User: How does a nanobody grip a mostly helical surface where charged side chains lie among leucines and alanines? It has to cover the nonpolar parts without leaving buried charges unpaired. My target is a HIT domain from Succinivibrionaceae.

Target sequence: MSDCMYCEENDKLKSLMIKICDLSFSTLYLFKDQNHKGRCIVACKKHVNEIFELSDEERNMFFADVAKVAKAQKELFGANKINYGIFGDKMPHFHVHMVPKYEGALQWGGFFNDAGITPKHLSDEEYAALMDKIKAAVL

Starting nanobody: EVQLVESGGGLVQPGRSLTLSCAASGSISNVPFMGWYRQAPGKQRELVAAIVRTNIVYADSVKGRFTISRDNAKNSIYLQMNSLRPEDTALYYCARDVLNNPTRLYWGQGTQVTVSS

Co-folded model of the target and the binder:
Amino acid sequence: MSDCMYCEENDKLKSLMIKICDLSFSTLYLFKDQNHKGRCIVACKKHVNEIFELSDEERNMFFADVAKVAKAQKELFGANKINYGIFGDKMPHFHVHMVPKYEGALQWGGFFNDAGITPKHLSDEEYAALMDKIKAAVL
Amino acid sequence: EVQLVESGGGLVQPGRSLTLSCAASGSISNVPFMGWYRQAPGKQRELVAAIVRTNIVYADSVKGRFTISRDNAKNSIYLQMNSLRPEDTALYYCARDVLNNPTRLYWGQGTQVTVSS
Repeated sequence: MSDCMYCEENDKLKSLMIKICDLSFSTLYLFKDQNHKGRCIVACKKHVNEIFELSDEERNMFFADVAKVAKAQKELFGANKINYGIFGDKMPHFHVHMVPKYEGALQWGGFFNDAGITPKHLSDEEYAALMDKIKAAVL
Repeated sequence: EVQLVESGGGLVQPGRSLTLSCAASGSISNVPFMGWYRQAPGKQRELVAAIVRTNIVYADSVKGRFTISRDNAKNSIYLQMNSLRPEDTALYYCARDVLNNPTRLYWGQGTQVTVSS
């Protein structure tokens, strides 16, 4: 827990993502690497390592937040699909990668991953525009 | 490139109303995001109101006082501002999504709203 970037909201977290807002049972972040345009992280407010550590009510609230973000990504960016990645081998705090995918674009038809891909960082103005749109769409 | 032209700003007394208009040079009917922003002197630009597809969102500071609307036939959006306060004084900008480029917005030149007695 003391090494958890989501619990601490530390500089390691800030190097990877930007906080958009709080949701009902999660915190929504914009991922700084925008190779998949609109990619976000939905991090559970409660530090649990696995989804079975949540109560049914907590799990339902968390995945309601996930659904809200996915709908926003579809409506704002016209994603053909959203990929949902729940990992955590090196960061056990429960979180979901929310990855919009586009037909004919990066890694369509396969697994999303960062291997061999240079991060695509944006300007401050570009990040601000994405954050404004996503925040408006989820609130 | 889409052009946005704001109008309707001016000097008004506290408690009064203004309607801002934003005319777009192209169709707005399929635009996912449109909104009004404002920038007060010495402050950062902030979102005031937005239309996201069919949903409308307001900044907390203007809820209940401001209403955003759109007229697709006129390619226009509006901001009805009621019960104006001195802290609403700002340059108001219209912003529109750039289709197929989610990292960008088109901006208007802005219209000044000044609320003082």

Reply: Each design can be compared with the parent sequence, meaning the best one so far. All structures and binding effects here are computed predictions, not laboratory measurements. Residues are numbered sequentially along each chain, without an antibody numbering scheme.

User: What happens with F33D in CDR1 together with P102S in CDR3?

Reply: The predicted effect is strongly negative. In the parent sequence, Phe33 lies against the target's Lys133, while Pro102 contacts target Lys37 and Phe77 and hydrogen-bonds to Lys133 through its backbone. The new design has no reliable bound structure. Losing nonpolar ring surface may be the cause, but this pair cannot show how much each change contributes.

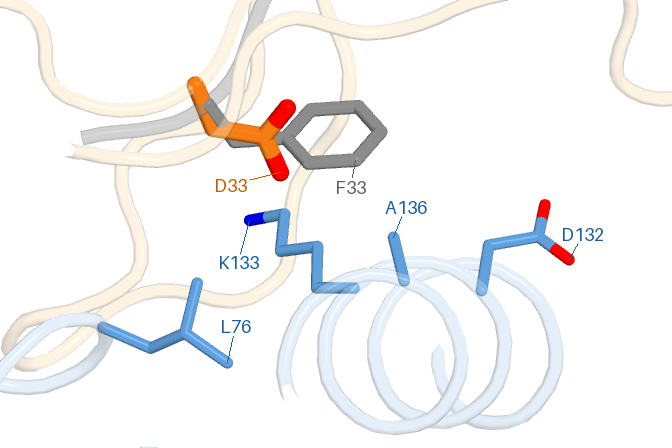
F33D laid onto the parent's pose near target Leu76, Asp132, Lys133 and Ala136, with the old side chain gray, the new one orange and target residues blue. In every panel, a dashed line is a polar contact in that particular model; the text counts only contacts that most of the models share.

User: And A50Y, in CDR2?

Reply: It has a large negative predicted effect. The binder's Ala50 only grazes target Ala136, and with tyrosine there the nanobody cannot be placed with confidence. The space probably cannot hold an aromatic ring.

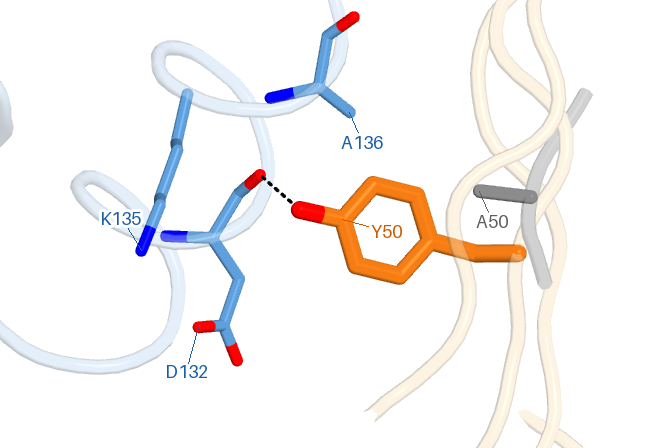
A50Y beside target Asp132, Lys135 and Ala136.

User: What about P32D in CDR1 with T103L in CDR3?

Reply: The prediction is negative. Binder Pro32 lightly touches target Glu75 and Leu76, and binder Thr103 hydrogen-bonds to target Glu126 while resting against it and Leu130. The new arrangement is uncertain. Aspartate might repel Glu75, and leucine lacks threonine's hydroxyl, so either change could be responsible.

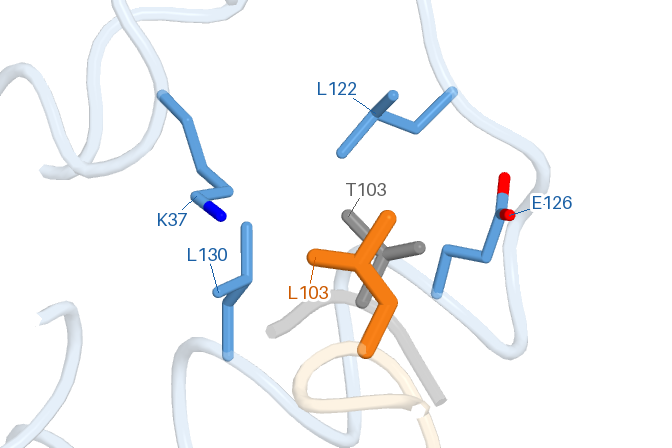
T103L among target Lys37, Leu122, Glu126 and Leu130.

User: How does D97E in CDR3 fare?

Reply: Its predicted effect is sharply negative. The binder's Asp97 forms a salt bridge with target Lys133, and the glutamate design yields no dependable pose. Glutamate keeps the charge but adds a methylene group, which suggests that the pairing depends on reach as well as charge.

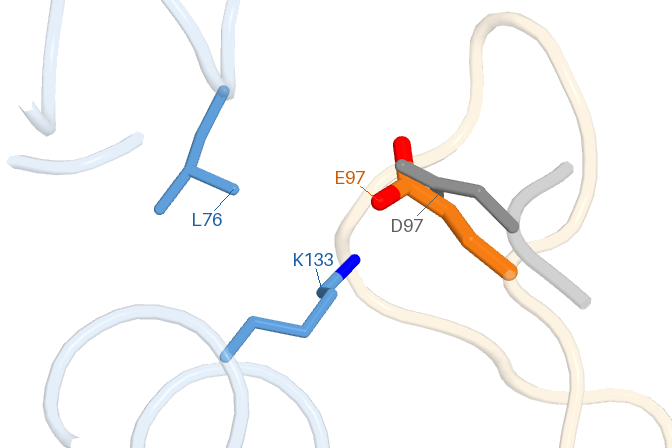
D97E with target Leu76 and Lys133.

User: What does F33Q do by itself?

Reply: The effect is predicted to be strongly negative. The binder gives up the ring that lies on target Lys133, and no clear binding mode emerges. Lysine has a long hydrocarbon stem below its charge, which phenylalanine probably covers better than polar glutamine or the earlier aspartate.

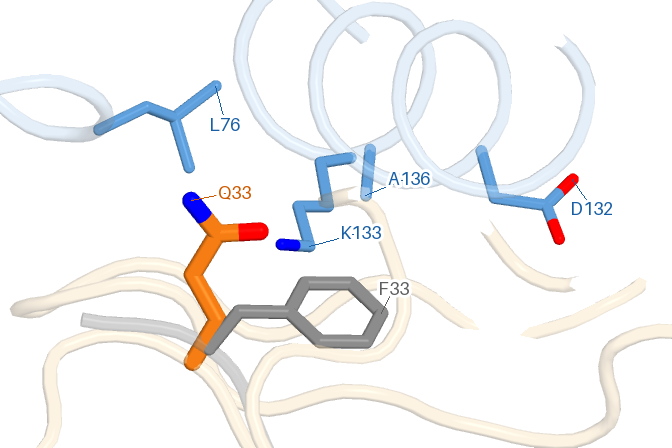
F33Q laid onto the parent's pose near target Leu76, Asp132, Lys133 and Ala136.

User: And L105A, in CDR3?

Reply: This too is strongly negative in the prediction. Binder Leu105 sits against target Ala129 and Lys133. The alanine design has no trustworthy pose, but a lone methyl group is probably too short to cover that patch.

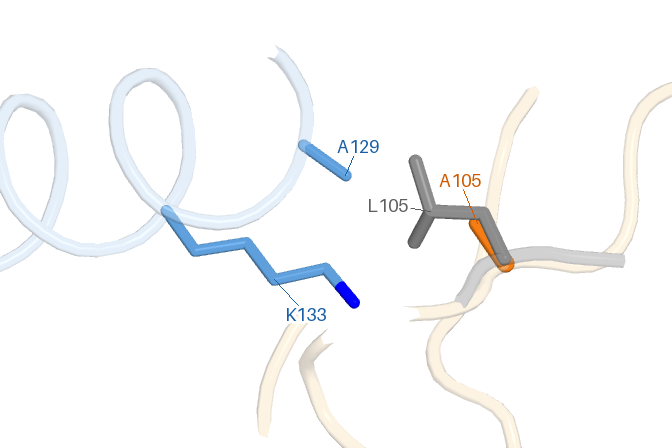
L105A opposite target Ala129 and Lys133.

User: What about R104N, next door?

Reply: The predicted effect is about neutral, and the parent sequence stays. Binder Arg104 hydrogen-bonds to target Lys133 through its backbone, whereas Asn104 only brushes target Glu125, Ala129 and Lys133. Binder Val52 also loses its contact with target Ala136. The arginine side chain appears dispensable.

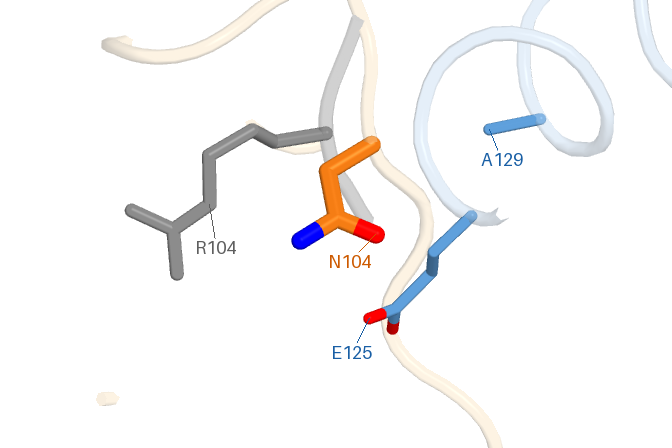
R104N near target Glu125 and Ala129.

User: Suppose R104N is combined with L105I?

Reply: Predicted binding is again essentially unchanged, so neither change is kept. Binder Ile105 covers target Ala129 and Lys133 as leucine does, while Asn104 just skims them. Elsewhere, binder Arg45 gains a salt bridge to target Asp132, and binder Val52 and Val57 lose their packing against target Ala136. A branched nonpolar side chain of leucine's size seems sufficient at position 105.

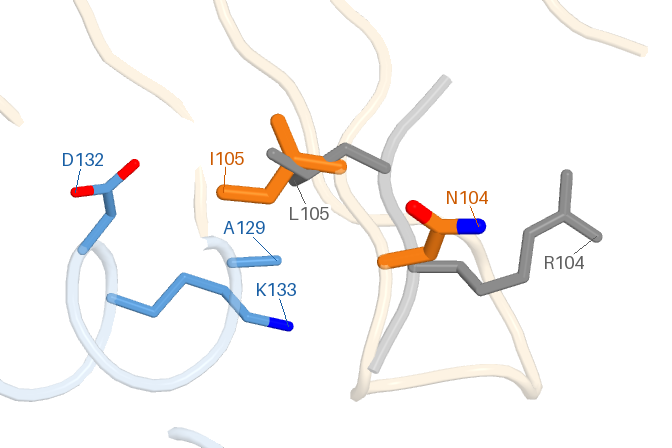
L105I and R104N with target Ala129, Asp132 and Lys133.

User: And L105Y?

Reply: Here the predicted effect is large and negative. The fit of binder Leu105 against target Ala129 and Lys133 gives way to an unresolved complex. Taken with alanine and isoleucine, this suggests a narrow size range that tyrosine exceeds.

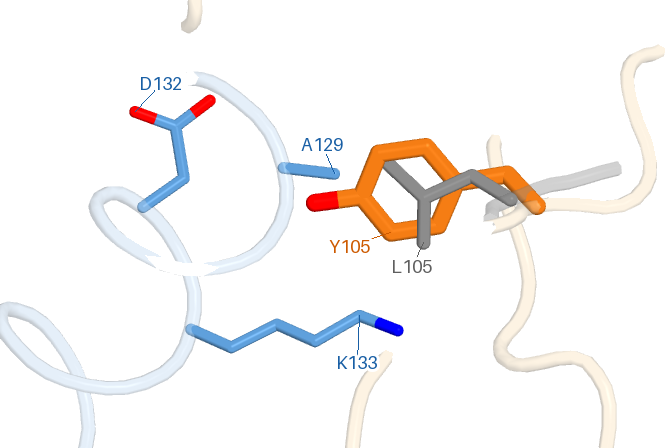
L105Y beside target Ala129, Asp132 and Lys133.

User: What comes of D97Y?

Reply: A strongly negative effect is predicted. Tyrosine cannot replace the salt bridge from binder Asp97 to target Lys133, and the design has no convincing pose. Together with the glutamate result, this points to a need for a short acidic side chain.

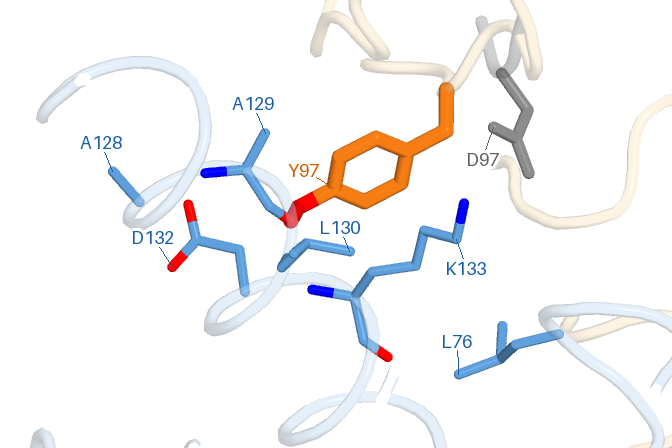
D97Y with target Leu76, Ala129, Leu130, Asp132 and Lys133.

User: How about N55H, in CDR2?

Reply: The predicted effect is positive, and N55H enters the parent sequence. Binder Asn55 hardly reaches target Glu75. His55 hydrogen-bonds to that glutamate and to the backbone of target Ala137, and also rests against Ala137. Binder Pro32 settles onto target Leu76 as well. The imidazole may help by offering both hydrogen-bonding nitrogens and a flat packing surface.

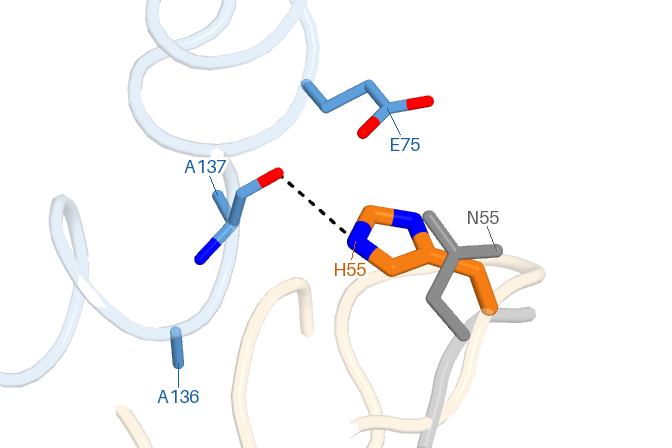
N55H near target Glu75, Ala136 and Ala137.

User: What does R104P do on that background?

Reply: It comes out strongly negative in the prediction. Binder Arg104 has a backbone hydrogen bond to target Lys133, and the proline design cannot be positioned reliably. Asparagine gives up that bond at little cost, so the likelier problem is that proline's ring restricts the backbone and distorts CDR3.

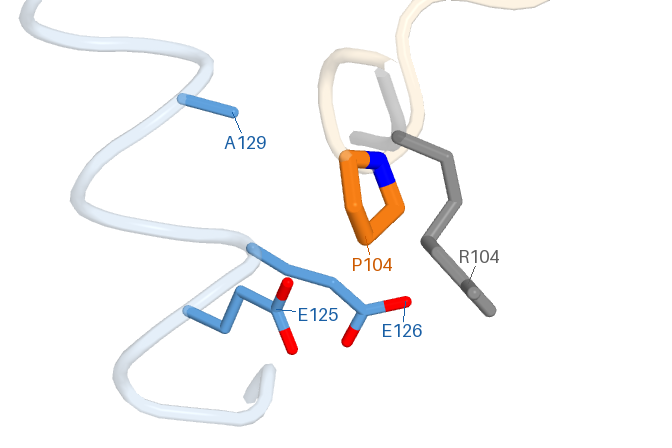
R104P near target Glu125, Glu126 and Ala129.

User: And T103Y?

Reply: The predicted effect is strongly positive, so T103Y is carried forward with N55H. Binder Thr103 contacts target Leu122, Glu126 and Leu130. Tyr103 drops the hydrogen bond to Glu126 but keeps that packing and extends it to target Lys37 and Lys120. A broad ring plausibly suits this patch of leucines and the stems of charged residues.

Other contacts shift too. Binder Tyr37 trades its packing and side-chain bond with target Asp132 for a bond to that residue's backbone, and binder Arg45 forms a salt bridge with Asp132. Binder Phe33 takes over from Val52 against target Ala136.

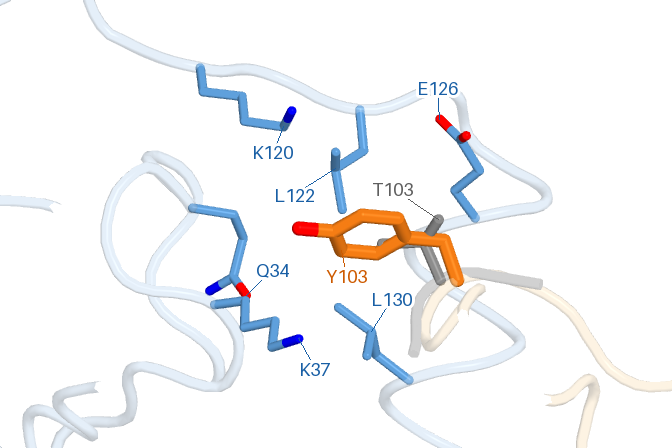
T103Y among target Lys37, Lys120, Leu122, Glu126 and Leu130.

User: What if that position then becomes lysine, Y103K?

Reply: That has a strongly negative predicted effect. Binder Lys103 still lies along target Leu122, Glu126 and Leu130, but it loses the ring's packing against target Lys37 and Lys120 and brings a positive charge near Lys120. Repulsion and reduced coverage probably both matter. Binder His55 also loses the hydrogen bond and packing that it has with target Lys71 in the parent sequence.

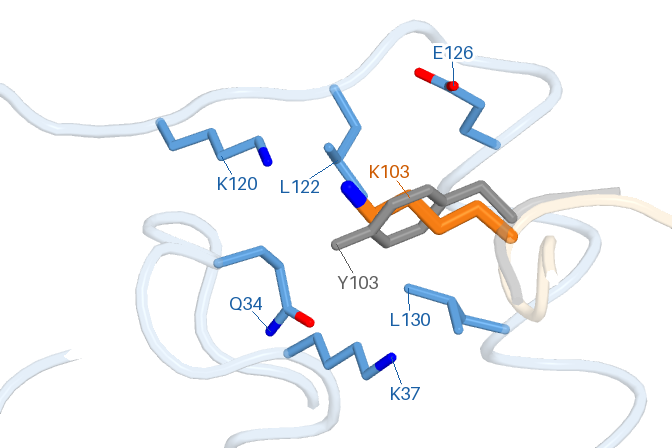
Y103K among target Lys37, Lys120, Leu122, Glu126 and Leu130.

User: And Y103K together with A59V in CDR2?

Reply: Against the parent sequence, the predicted effect is negative. Binder Lys103 again sits near the like charge of target Lys120, and binder Val59, like alanine, only grazes target Leu139. The binder also loses the bonds from Tyr37 and Arg45 to target Asp132, and from His55 to target Lys71. The contacts do not explain why the penalty is milder than for Y103K alone.

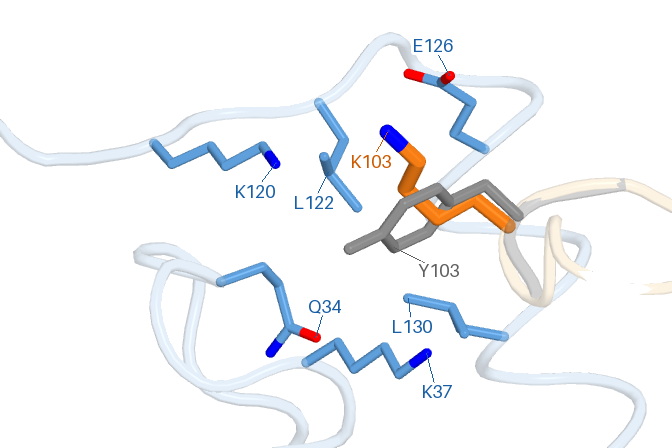
Y103K in the paired design, with target Lys37, Lys120, Leu122, Glu126 and Leu130.

User: What about D97P with Y103W?

Reply: The pair is predicted to be strongly negative. It replaces binder Asp97, which lies against target Lys133 and pairs with its charge, and binder Tyr103, which covers the patch around target Leu122. No reliable complex results. The other changes at position 97 make proline a reasonable suspect, but tryptophan's own effect remains unknown.

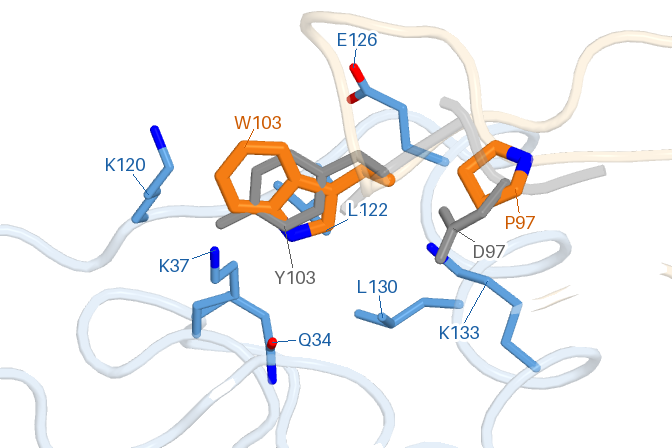
Y103W and D97P with target Lys37, Lys120, Leu122, Glu126, Leu130 and Lys133.

User: How do I56K and V57S, both in CDR2, fare together?

Reply: Their predicted effect is positive, and both join the parent sequence. Binder position 56 makes no lasting target contact as either isoleucine or lysine. Binder Val57 rests on target Leu139, whereas Ser57 rests on target Ala136.

In the framework, Tyr37 and Leu47 now lie against target Asp132, and the Tyr37 hydrogen bond returns from its backbone to its side chain. Binder Arg45 loses its salt bridge there, and binder Phe33 loses contact with target Leu76. The nanobody may be seated a little differently, but neither change can be credited alone.

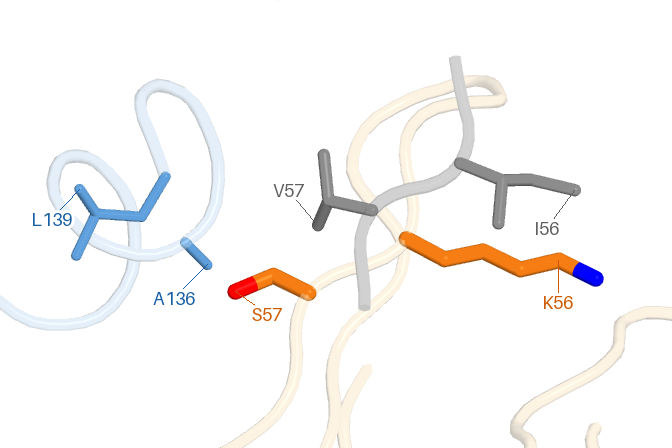
V57S and I56K near target Ala136 and Leu139.

User: What does L105D do?

Reply: The predicted effect is negative, so leucine stays. Binder Asp105 forms a salt bridge with target Lys133 but gives up leucine's packing against Ala129 and Lys133, while binder Pro102 gains contact with target Leu130. The new charge pair probably cannot repay the lost nonpolar contact and the cost of taking a carboxylate out of water.

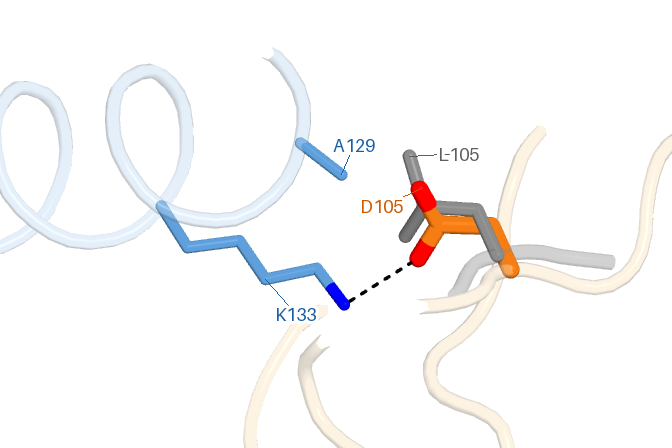
L105D opposite target Ala129 and Lys133.

User: Which design is best overall?

Reply: It is the one carrying N55H, I56K, V57S and T103Y. Relative to the start, the predicted effect is strongly positive, and the interface is modelled with confidence.

Final nanobody: EVQLVESGGGLVQPGRSLTLSCAASGSISNVPFMGWYRQAPGKQRELVAAIVRTHKSYADSVKGRFTISRDNAKNSIYLQMNSLRPEDTALYYCARDVLNNPYRLYWGQGTQVTVSS

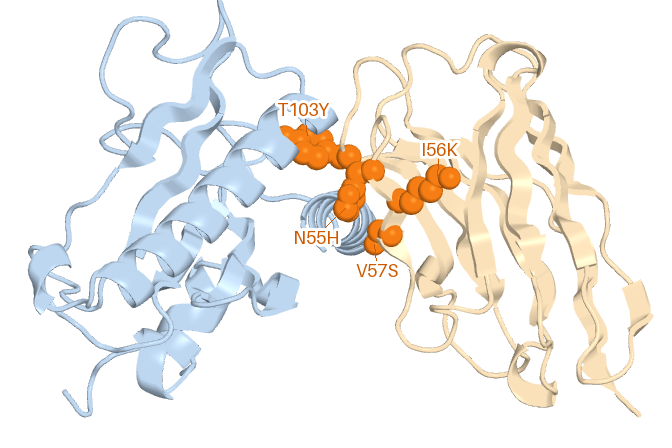
The whole final complex, with the target pale blue, the binder pale orange and the side chains that differ from the start as orange spheres.

User: So what does this target want from a binder?

Reply: The predictions favor surrounding target Lys133. The binder supplies a short acid at position 97, phenylalanine at 33, a medium branched nonpolar residue at 105, and backbone hydrogen bonds from Pro102 and Arg104. Nearby, tyrosine is favored at binder position 103, where it spans target Lys37, Leu122, Glu126 and Leu130.

In CDR2, they favor His55, which in the final design lies on target Ala137 and bonds to the backbone of Ala136 and Leu139, along with the binder's Lys56 and Ser57 as a pair. Binder Pro32, Val52 and Arg53 cover the area of target Glu75 and Leu76, and binder Tyr37 and Leu47 meet target Asp132, though none of these five is varied alone.

The predictions argue against a bulky ring at binder position 50 or 105, alanine or aspartate at 105, a polar residue at 33, a longer side chain at 97, lysine at 103 and proline at 104. Although this surface carries many charges, an opposite charge is not enough to improve predicted binding, and the favored side chains also match the shape of their site.